# A nanobody interface with a Methanopyri methyltransferase

The starting design is a nanobody that rests its three CDR loops and part of its framework against helices and adjoining loops of a SAM-dependent methyltransferase from Methanopyri.

Starting nanobody: DVQLQASGGGSVQAGGSLRLSCVASQNIFGGLITGWYRQVPGSQRERVALIYLDIIVDAGSVEGRFTISRDNAKNSIYLQMNNLKPEDSAVYYCRAKKRRDYWGQGTQVTVSS

Target: MTRSHVVFDVGLYRRLAEELVRDGDVVVEVGAAAGDTTVRLAERAGLVIAFEKSREMFEILRERVEGLDNVVALNEDGFEIGEVLRRTEDVDVVFIDVGGGAQPRLPLALWEAYFRVFEPREIVVRNRRLCRLLGTVEFVEEV

In silico complex, binder last:
Amino acid sequence: MTRSHVVFDVGLYRRLAEELVRDGDVVVEVGAAAGDTTVRLAERAGLVIAFEKSREMFEILRERVEGLDNVVALNEDGFEIGEVLRRTEDVDVVFIDVGGGAQPRLPLALWEAYFRVFEPREIVVRNRRLCRLLGTVEFVEEV
Amino acid sequence: DVQLQASGGGSVQAGGSLRLSCVASQNIFGGLITGWYRQVPGSQRERVALIYLDIIVDAGSVEGRFTISRDNAKNSIYLQMNNLKPEDSAVYYCRAKKRRDYWGQGTQVTVSS
């Protein structure tokens, strides 16, 4: 059963990157930026597939992960599921931190997409507005 | 539970063609990662082709000679195998995957030189 975590800040996001990844896990990271979280994921993962859509940030990411045999950095949109499937049919952990923070729609859509395709063990999403929206949720069960 | 039934294997001379079929007991192929794998005794299963929605991923080892397709109306996936070589001889398995793996029973393909 998938466990999902929605977090407010990058500090907690990166702590979860260190805590939730098990040796040998296949990890997908969407929104890798400069690779600060990527390198932490790579410490225990068997494979990290890191997406960064910004060309400028991707060049920094690529340099940051140079020499790490277990990281595949892609200058692609994280919605490119085919790029994941080229490399693995199983994904254990997904990390989603996609830019702006102004709209929860993008991180929510990525969350749903990766849950539907892979049902990973863990999903972590960083988005302040999504956290606030989910904080209003009450699951109502009536007969 | 979902049952997968593979068929269409057989013996053929090198250069020939075969079409494998896999029928599911339920309408599942439209929403799952599905594909074909092959295995020679004593080796691990090798992915041959995979389809998910409109995404297709082929193994480099088949060099474009095999084509996977899906027919949702018939709850089926297919593998069209052209220009067969002796090294393609194997048991071919279909697979559907989400949380669970569903495997067909296999169908033998034998290619003689």

Numbering runs sequentially along each chain and follows no antibody scheme. Binder residues Ile33, Tyr52, Ile55 and Val57 cover a largely nonpolar helical surface that includes target Ile81, Leu85, Val117 and Phe118. Beside it, binder Tyr37, Arg47, Leu50 and Arg95 surround target Glu89. In CDR3, Lys97 pairs with target Asp90, while Lys98 and Arg99 pair with target Glu119.

All structures and outcomes here are computed predictions, plausible but unverified by experiment. Each variant makes substitutions in the incumbent, the best binder so far.

## The loops around target Val117 and Glu119

Variant 1 combines p.Tyr52Gln with p.Arg99Asn and is predicted to destabilize the complex greatly. In the incumbent, the Tyr52 ring lies against target Val117, and Arg99 forms a salt bridge with target Glu119. The variant cannot be placed reliably on the target; losing the ring, the charge or both may be responsible.

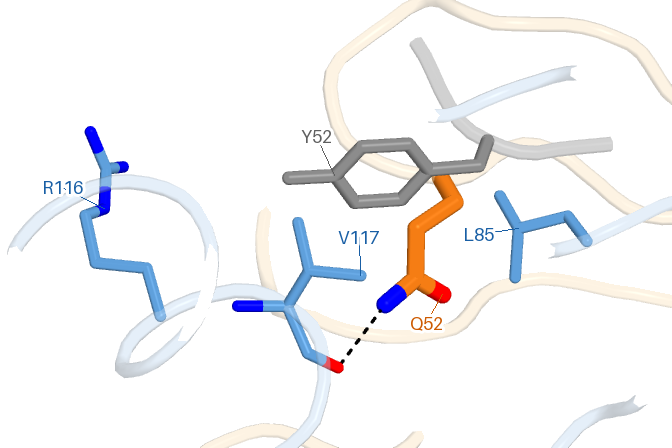
The p.Tyr52Gln site, with the old side chain gray, the new one orange, and target Leu85, Arg116 and Val117 blue. Each close-up shows one of several predicted models, with close polar atoms joined by dashes; the text follows the consensus of the predictions, so the two can differ.

Variant 2, p.Ile28Val, leaves predicted stability about the same. Neither side chain at this CDR1 position makes lasting contact with the target, and the starting design remains the incumbent.

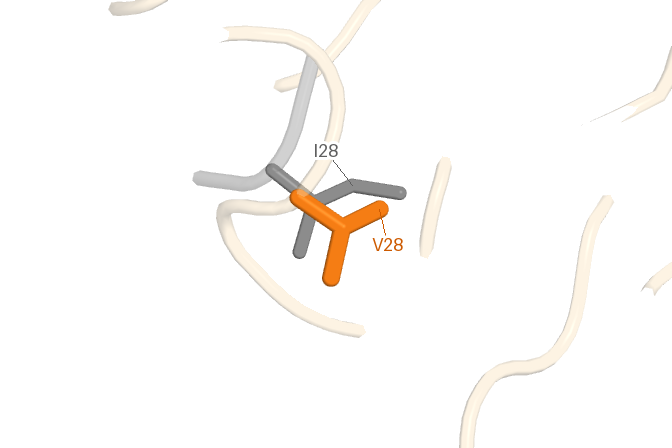
The p.Ile28Val site, with no target residue near enough to draw.

Variant 3 pairs p.Lys97Arg with p.Arg99Lys, and a large destabilization is predicted. The original residues form salt bridges with target Asp90 and Glu119, respectively, whereas the variant has no dependable binding arrangement. Both positive charges survive, which suggests that side-chain reach or shape matters at one or both positions.

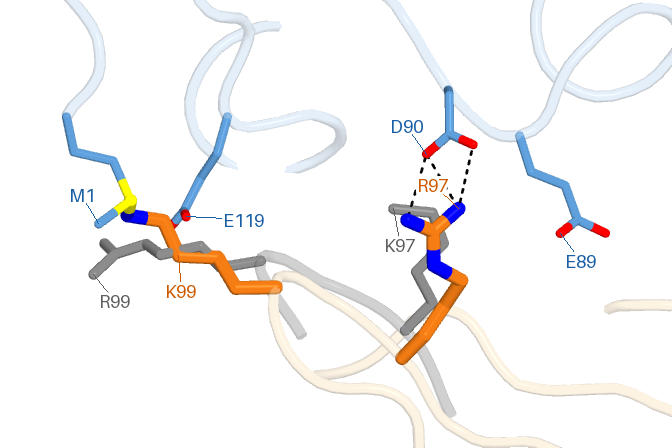
Substitutions p.Lys97Arg and p.Arg99Lys beside target Met1, Glu89, Asp90 and Glu119.

With p.Tyr52Phe and p.Arg99Lys, variant 4 is predicted to destabilize the complex severely. Its placement is too uncertain to follow the contacts with target Val117 and Glu119. Phenylalanine keeps the ring but lacks the hydroxyl, and lysine lacks arginine's broad guanidinium group. The recurrence of Lys99 casts suspicion on it, although neither substitution is isolated.

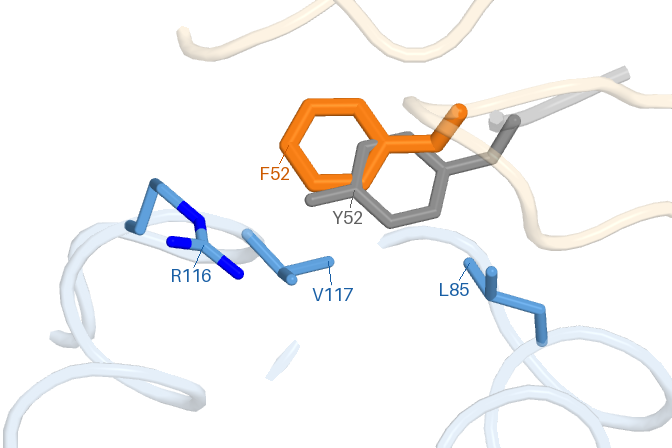
Substitution p.Tyr52Phe beside target Leu85, Arg116 and Val117.

Variant 5 carries p.Arg99Glu alone, which is predicted to be strongly destabilizing. A carboxylate replaces the cation that paired with target Glu119, and no clear binding mode emerges. Repulsion between the two acids is a likely contributor. The incumbent keeps Arg99.

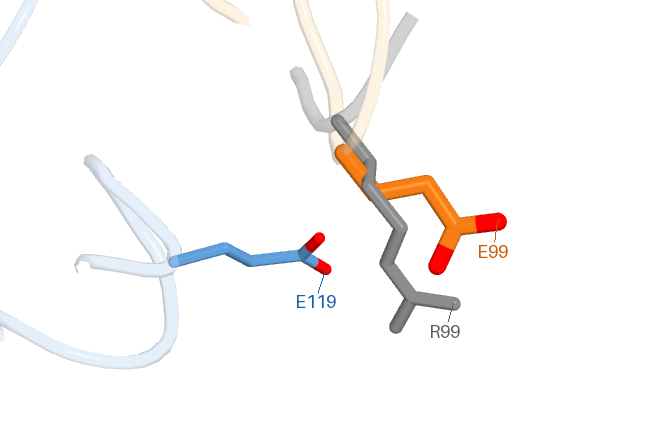
Substitution p.Arg99Glu beside target Glu119.

## The CDR2 face and the CDR3 edge

Variant 6, p.Leu50Glu, is predicted to destabilize the complex greatly. Leu50 in CDR2 rests against target Glu89, while the variant lacks a reliable orientation. Glutamate here would probably repel Glu89 and could compete for the binder arginines that hold it.

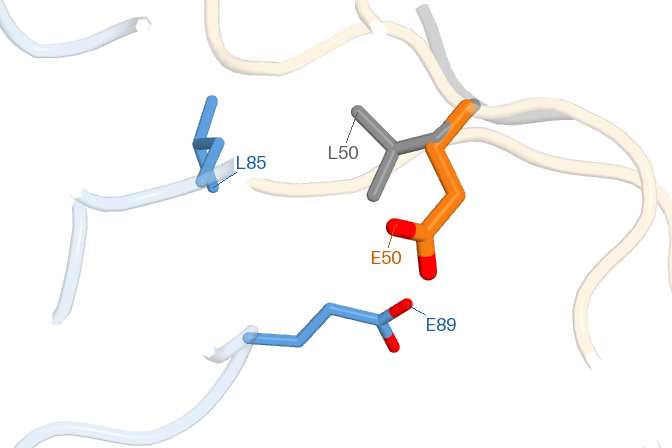
Substitution p.Leu50Glu, overlaid on the incumbent's pose, with target Leu85 and Glu89.

Variant 7 introduces p.Leu53Glu and p.Asp58Leu, which together are predicted to stabilize the complex. Leu53 has no persistent partner, but Glu53 forms a salt bridge with target Arg116. Position 58 makes no lasting contact in either form. Elsewhere, binder Ile55 gains contact with target Leu85, and binder Lys97 settles against target Glu89 and Asp90. The new charge pair is a plausible explanation, though its effect cannot be separated from that of Leu58. Both substitutions enter the incumbent.

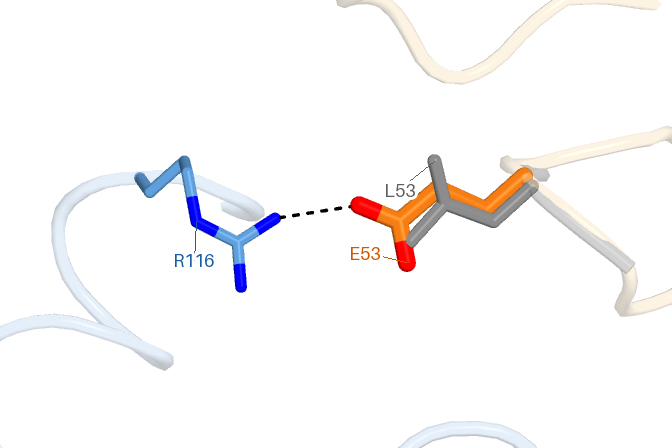
Substitution p.Leu53Glu beside target Arg116.

In variant 8, p.Val57Ile is predicted to stabilize the complex further. Both side chains touch target Leu85 and Arg86, so the partners are unchanged. Isoleucine's extra carbon may fill the space against this helix more completely, and Ile57 is carried forward.

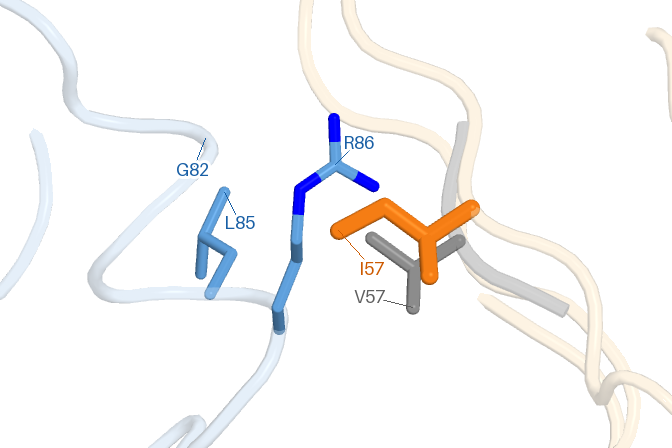
Substitution p.Val57Ile beside target Gly82, Leu85 and Arg86.

Variant 9 combines p.Lys97Arg with p.Arg99Asn and is predicted to destabilize the complex. Arg97 preserves the salt bridge to target Asp90 but loses lysine's close fit against Glu89 and Asp90. Binder Arg99, which in this incumbent touches target Met1 and pairs with Glu119, gives way to an asparagine that only grazes Glu119. Either loss could loosen the CDR3 edge, and neither substitution is kept.

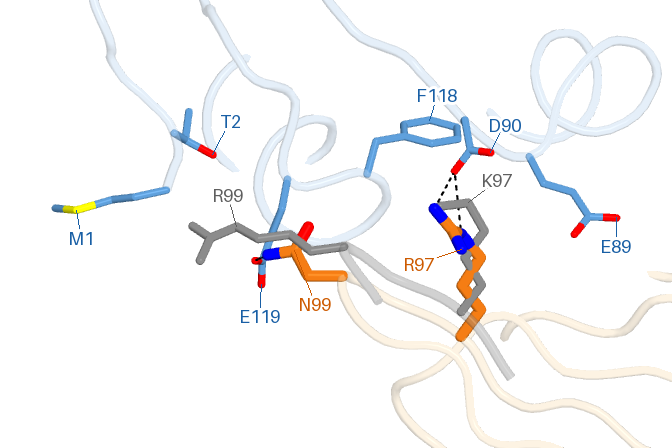
Substitutions p.Lys97Arg and p.Arg99Asn with target Met1, Glu89, Asp90, Glu119 and their neighbors.

For variant 10, p.Leu50Pro with p.Tyr52His, the prediction is a large destabilization. In the incumbent, Leu50 contacts target Glu89, and Tyr52 now lies against target Leu85 and Val117 while hydrogen-bonding to Arg116. The variant's position is unresolved. Proline may distort the backbone, and the smaller, more polar histidine may cover the helical surface poorly.

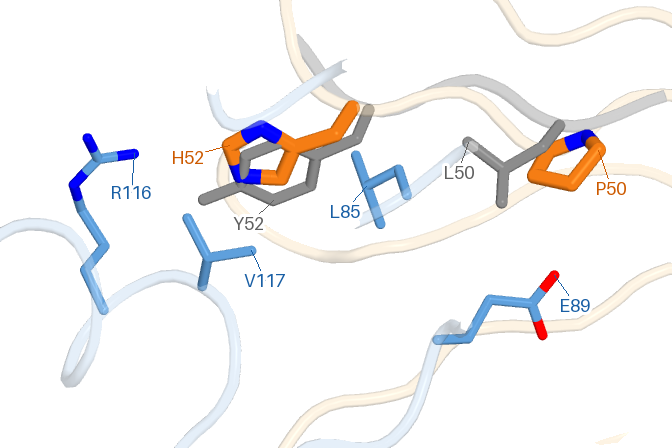
Substitutions p.Leu50Pro and p.Tyr52His beside target Leu85, Glu89, Arg116 and Val117.

Variant 11 joins p.Ile55Gln to p.Ile57Val and is predicted to destabilize the complex severely. Binder Ile55 covers target Ile81, Gly82 and Leu85, with Ile57 alongside on Leu85 and Arg86. No trustworthy arrangement remains after the change. Valine reverses an earlier gain, and glutamine probably adds the cost of placing an amide on a nonpolar patch. Both isoleucines stay.

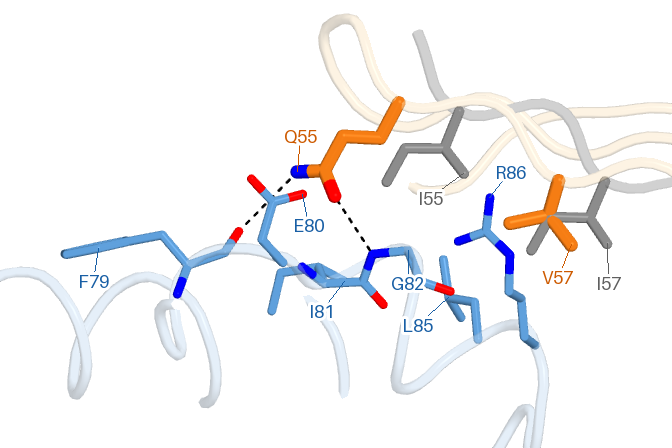
Substitutions p.Ile55Gln and p.Ile57Val with target Ile81, Gly82, Leu85, Arg86 and their neighbors.

## CDR1 and CDR3 around target Glu89

Variant 12 carries p.Thr34Ser and p.Asp101Ser, a pair predicted to stabilize the complex. Neither position engages the target steadily, before or after. Nearby, binder Lys97 and Arg99 gain hydrogen bonds to the backbone of target Glu89 and Pro120, respectively. Lys97 loses its close packing with target Asp90 but keeps that salt bridge, while Arg99 loses its bridge to target Glu119. A shift in CDR3 is possible, but the contacts do not clearly explain the gain. Both serines join the incumbent.

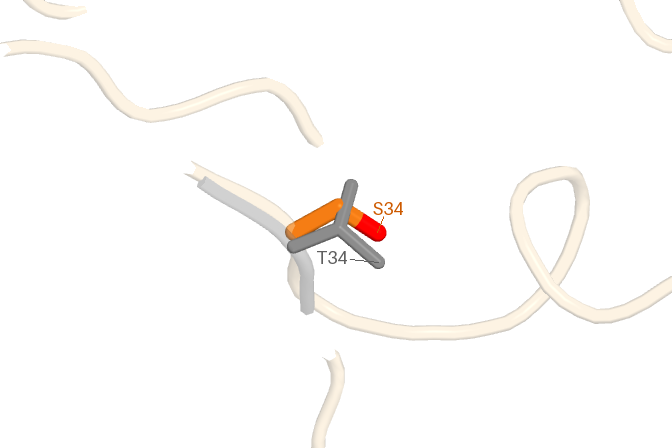
The p.Thr34Ser site, with no target residue within drawing range.

Variant 13, p.Ile33Asp with p.Ile57Val, is predicted to destabilize the complex greatly. Binder Ile33 sits centrally, touching target Leu85, Glu89, Val117 and Phe118, and the variant cannot be positioned with confidence. Aspartate would put a charge among nonpolar groups and beside another acid, probably compounding the cost of shortening Ile57.

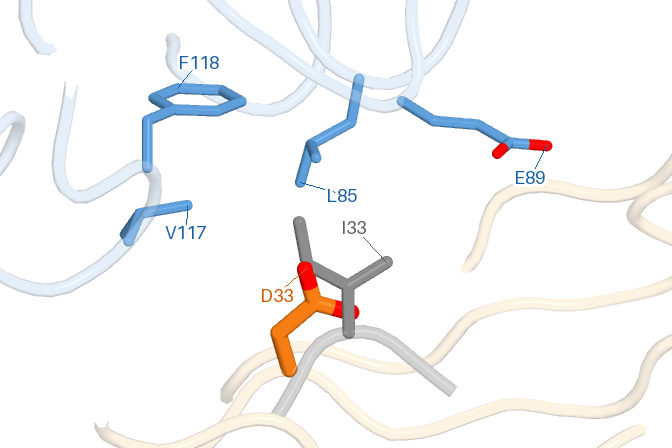
Substitution p.Ile33Asp among target Leu85, Glu89, Val117 and Phe118.

In variant 14, p.Arg95His and p.Lys97Asp are predicted to be strongly destabilizing. The original residues form salt bridges with target Glu89 and Asp90, and no convincing binding mode survives their replacement. Histidine is shorter and mostly neutral, and aspartate reverses the charge, so the pair likely suits this acidic loop poorly.

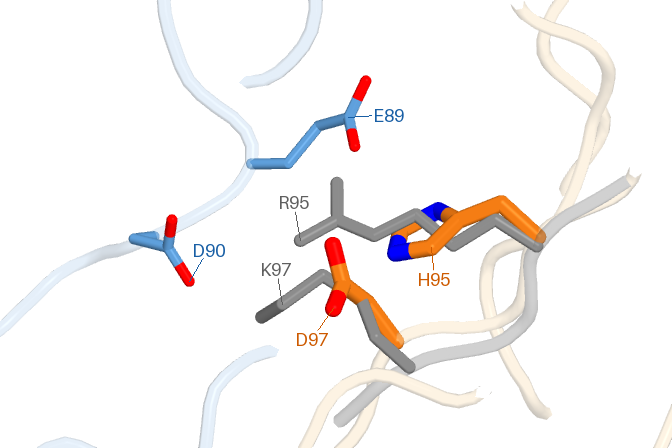
Substitutions p.Arg95His and p.Lys97Asp, overlaid on the incumbent's pose, with target Glu89 and Asp90.

Variant 15, p.Arg100Asp, is predicted to be roughly neutral and is not retained. Neither residue has a steady target partner, which may explain why this charge reversal is tolerated. Binder Arg99 loses its hydrogen bond to the backbone of target Pro120 without evident cost.

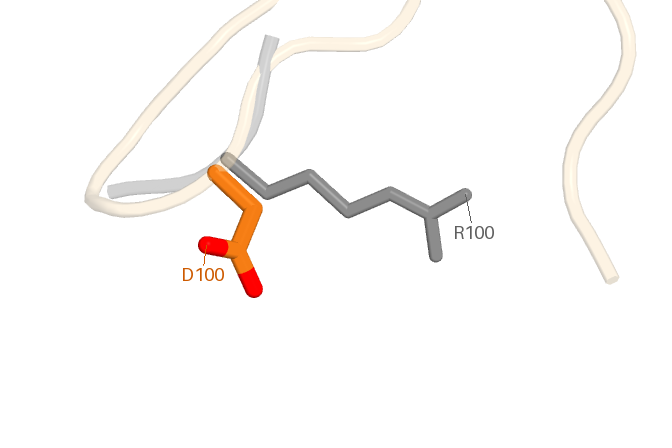
The p.Arg100Asp site, with no target residue close enough to show.

Variant 16 pairs p.Ile33Trp with p.Ile57Val, and a large destabilization is predicted. Trp33 still touches target Leu85 and Glu89 but loses Val117 and Phe118, while Val57 keeps target Arg86 and loses Leu85. Binder Leu32 gains contact with target Arg116 and Val117, and binder Arg47 with Glu89. However, binder Leu50 leaves target Glu89, and binder Ile55 leaves Ile81 and Leu85. The bulky indole may displace the binding face, although Val57 could share the responsibility.

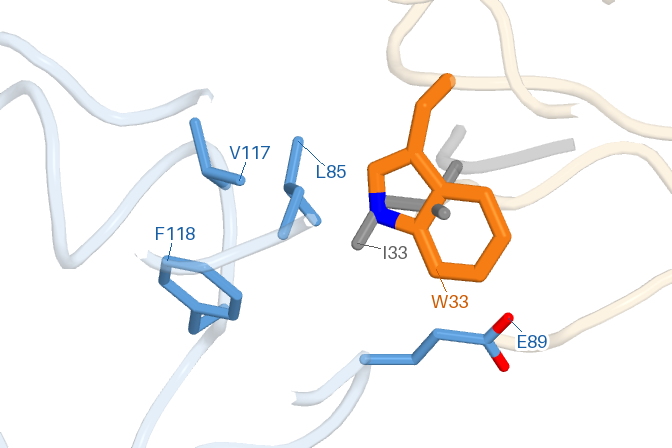
Substitution p.Ile33Trp among target Leu85, Glu89, Val117 and Phe118.

With p.Gly30Ala, variant 17 shows essentially no change in predicted stability. Neither residue makes sustained target contact, and the bond from binder Arg99 to target Pro120 again proves dispensable. The incumbent stands.

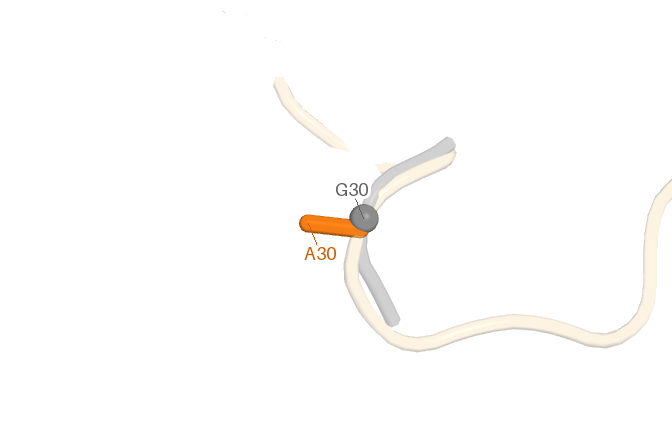
The p.Gly30Ala site, with no target residue near enough to draw.

## The interface as a whole

The best design is variant 12, which accumulates p.Thr34Ser, p.Leu53Glu, p.Val57Ile, p.Asp58Leu and p.Asp101Ser. Its complex is predicted to be far more stable than the starting one, with moderate confidence in the modelled interface.

Final nanobody: DVQLQASGGGSVQAGGSLRLSCVASQNIFGGLISGWYRQVPGSQRERVALIYEDIIILAGSVEGRFTISRDNAKNSIYLQMNNLKPEDSAVYYCRAKKRRSYWGQGTQVTVSS

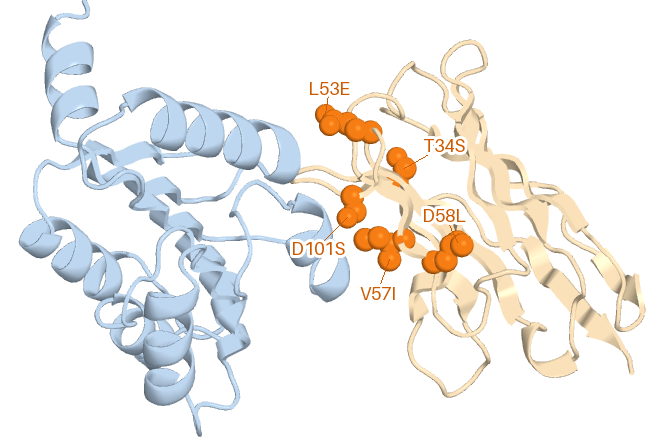
The final complex, with the target pale blue, the binder pale orange and side chains that differ from the start as orange spheres.

The predictions favor a fitted nonpolar surface over target Ile81, Leu85, Val117 and Phe118, supplied by binder Ile33, Tyr52, Ile55 and Ile57. Isoleucine is preferred to valine at position 57, while the evidence for the other three comes from paired substitutions.

Around this surface, they favor complementary charges: binder Arg47 and Arg95 at target Glu89, supported by binder Tyr37 and Leu50; Lys97 at target Asp90; and probably Glu53 at target Arg116. Arginine is favored at binder position 99, although it finishes bonded to the backbone of target Glu119 and Pro120 without a salt bridge.

The predictions disfavor acids at binder positions 50 and 99. With the caution due to paired changes, they also argue against charge or great bulk at 33, proline at 50, a polar residue at 55, and replacement of Tyr52, Arg95 or Lys97. Even exchanges that preserve charge can be costly where CDR3 meets the target's acidic loops.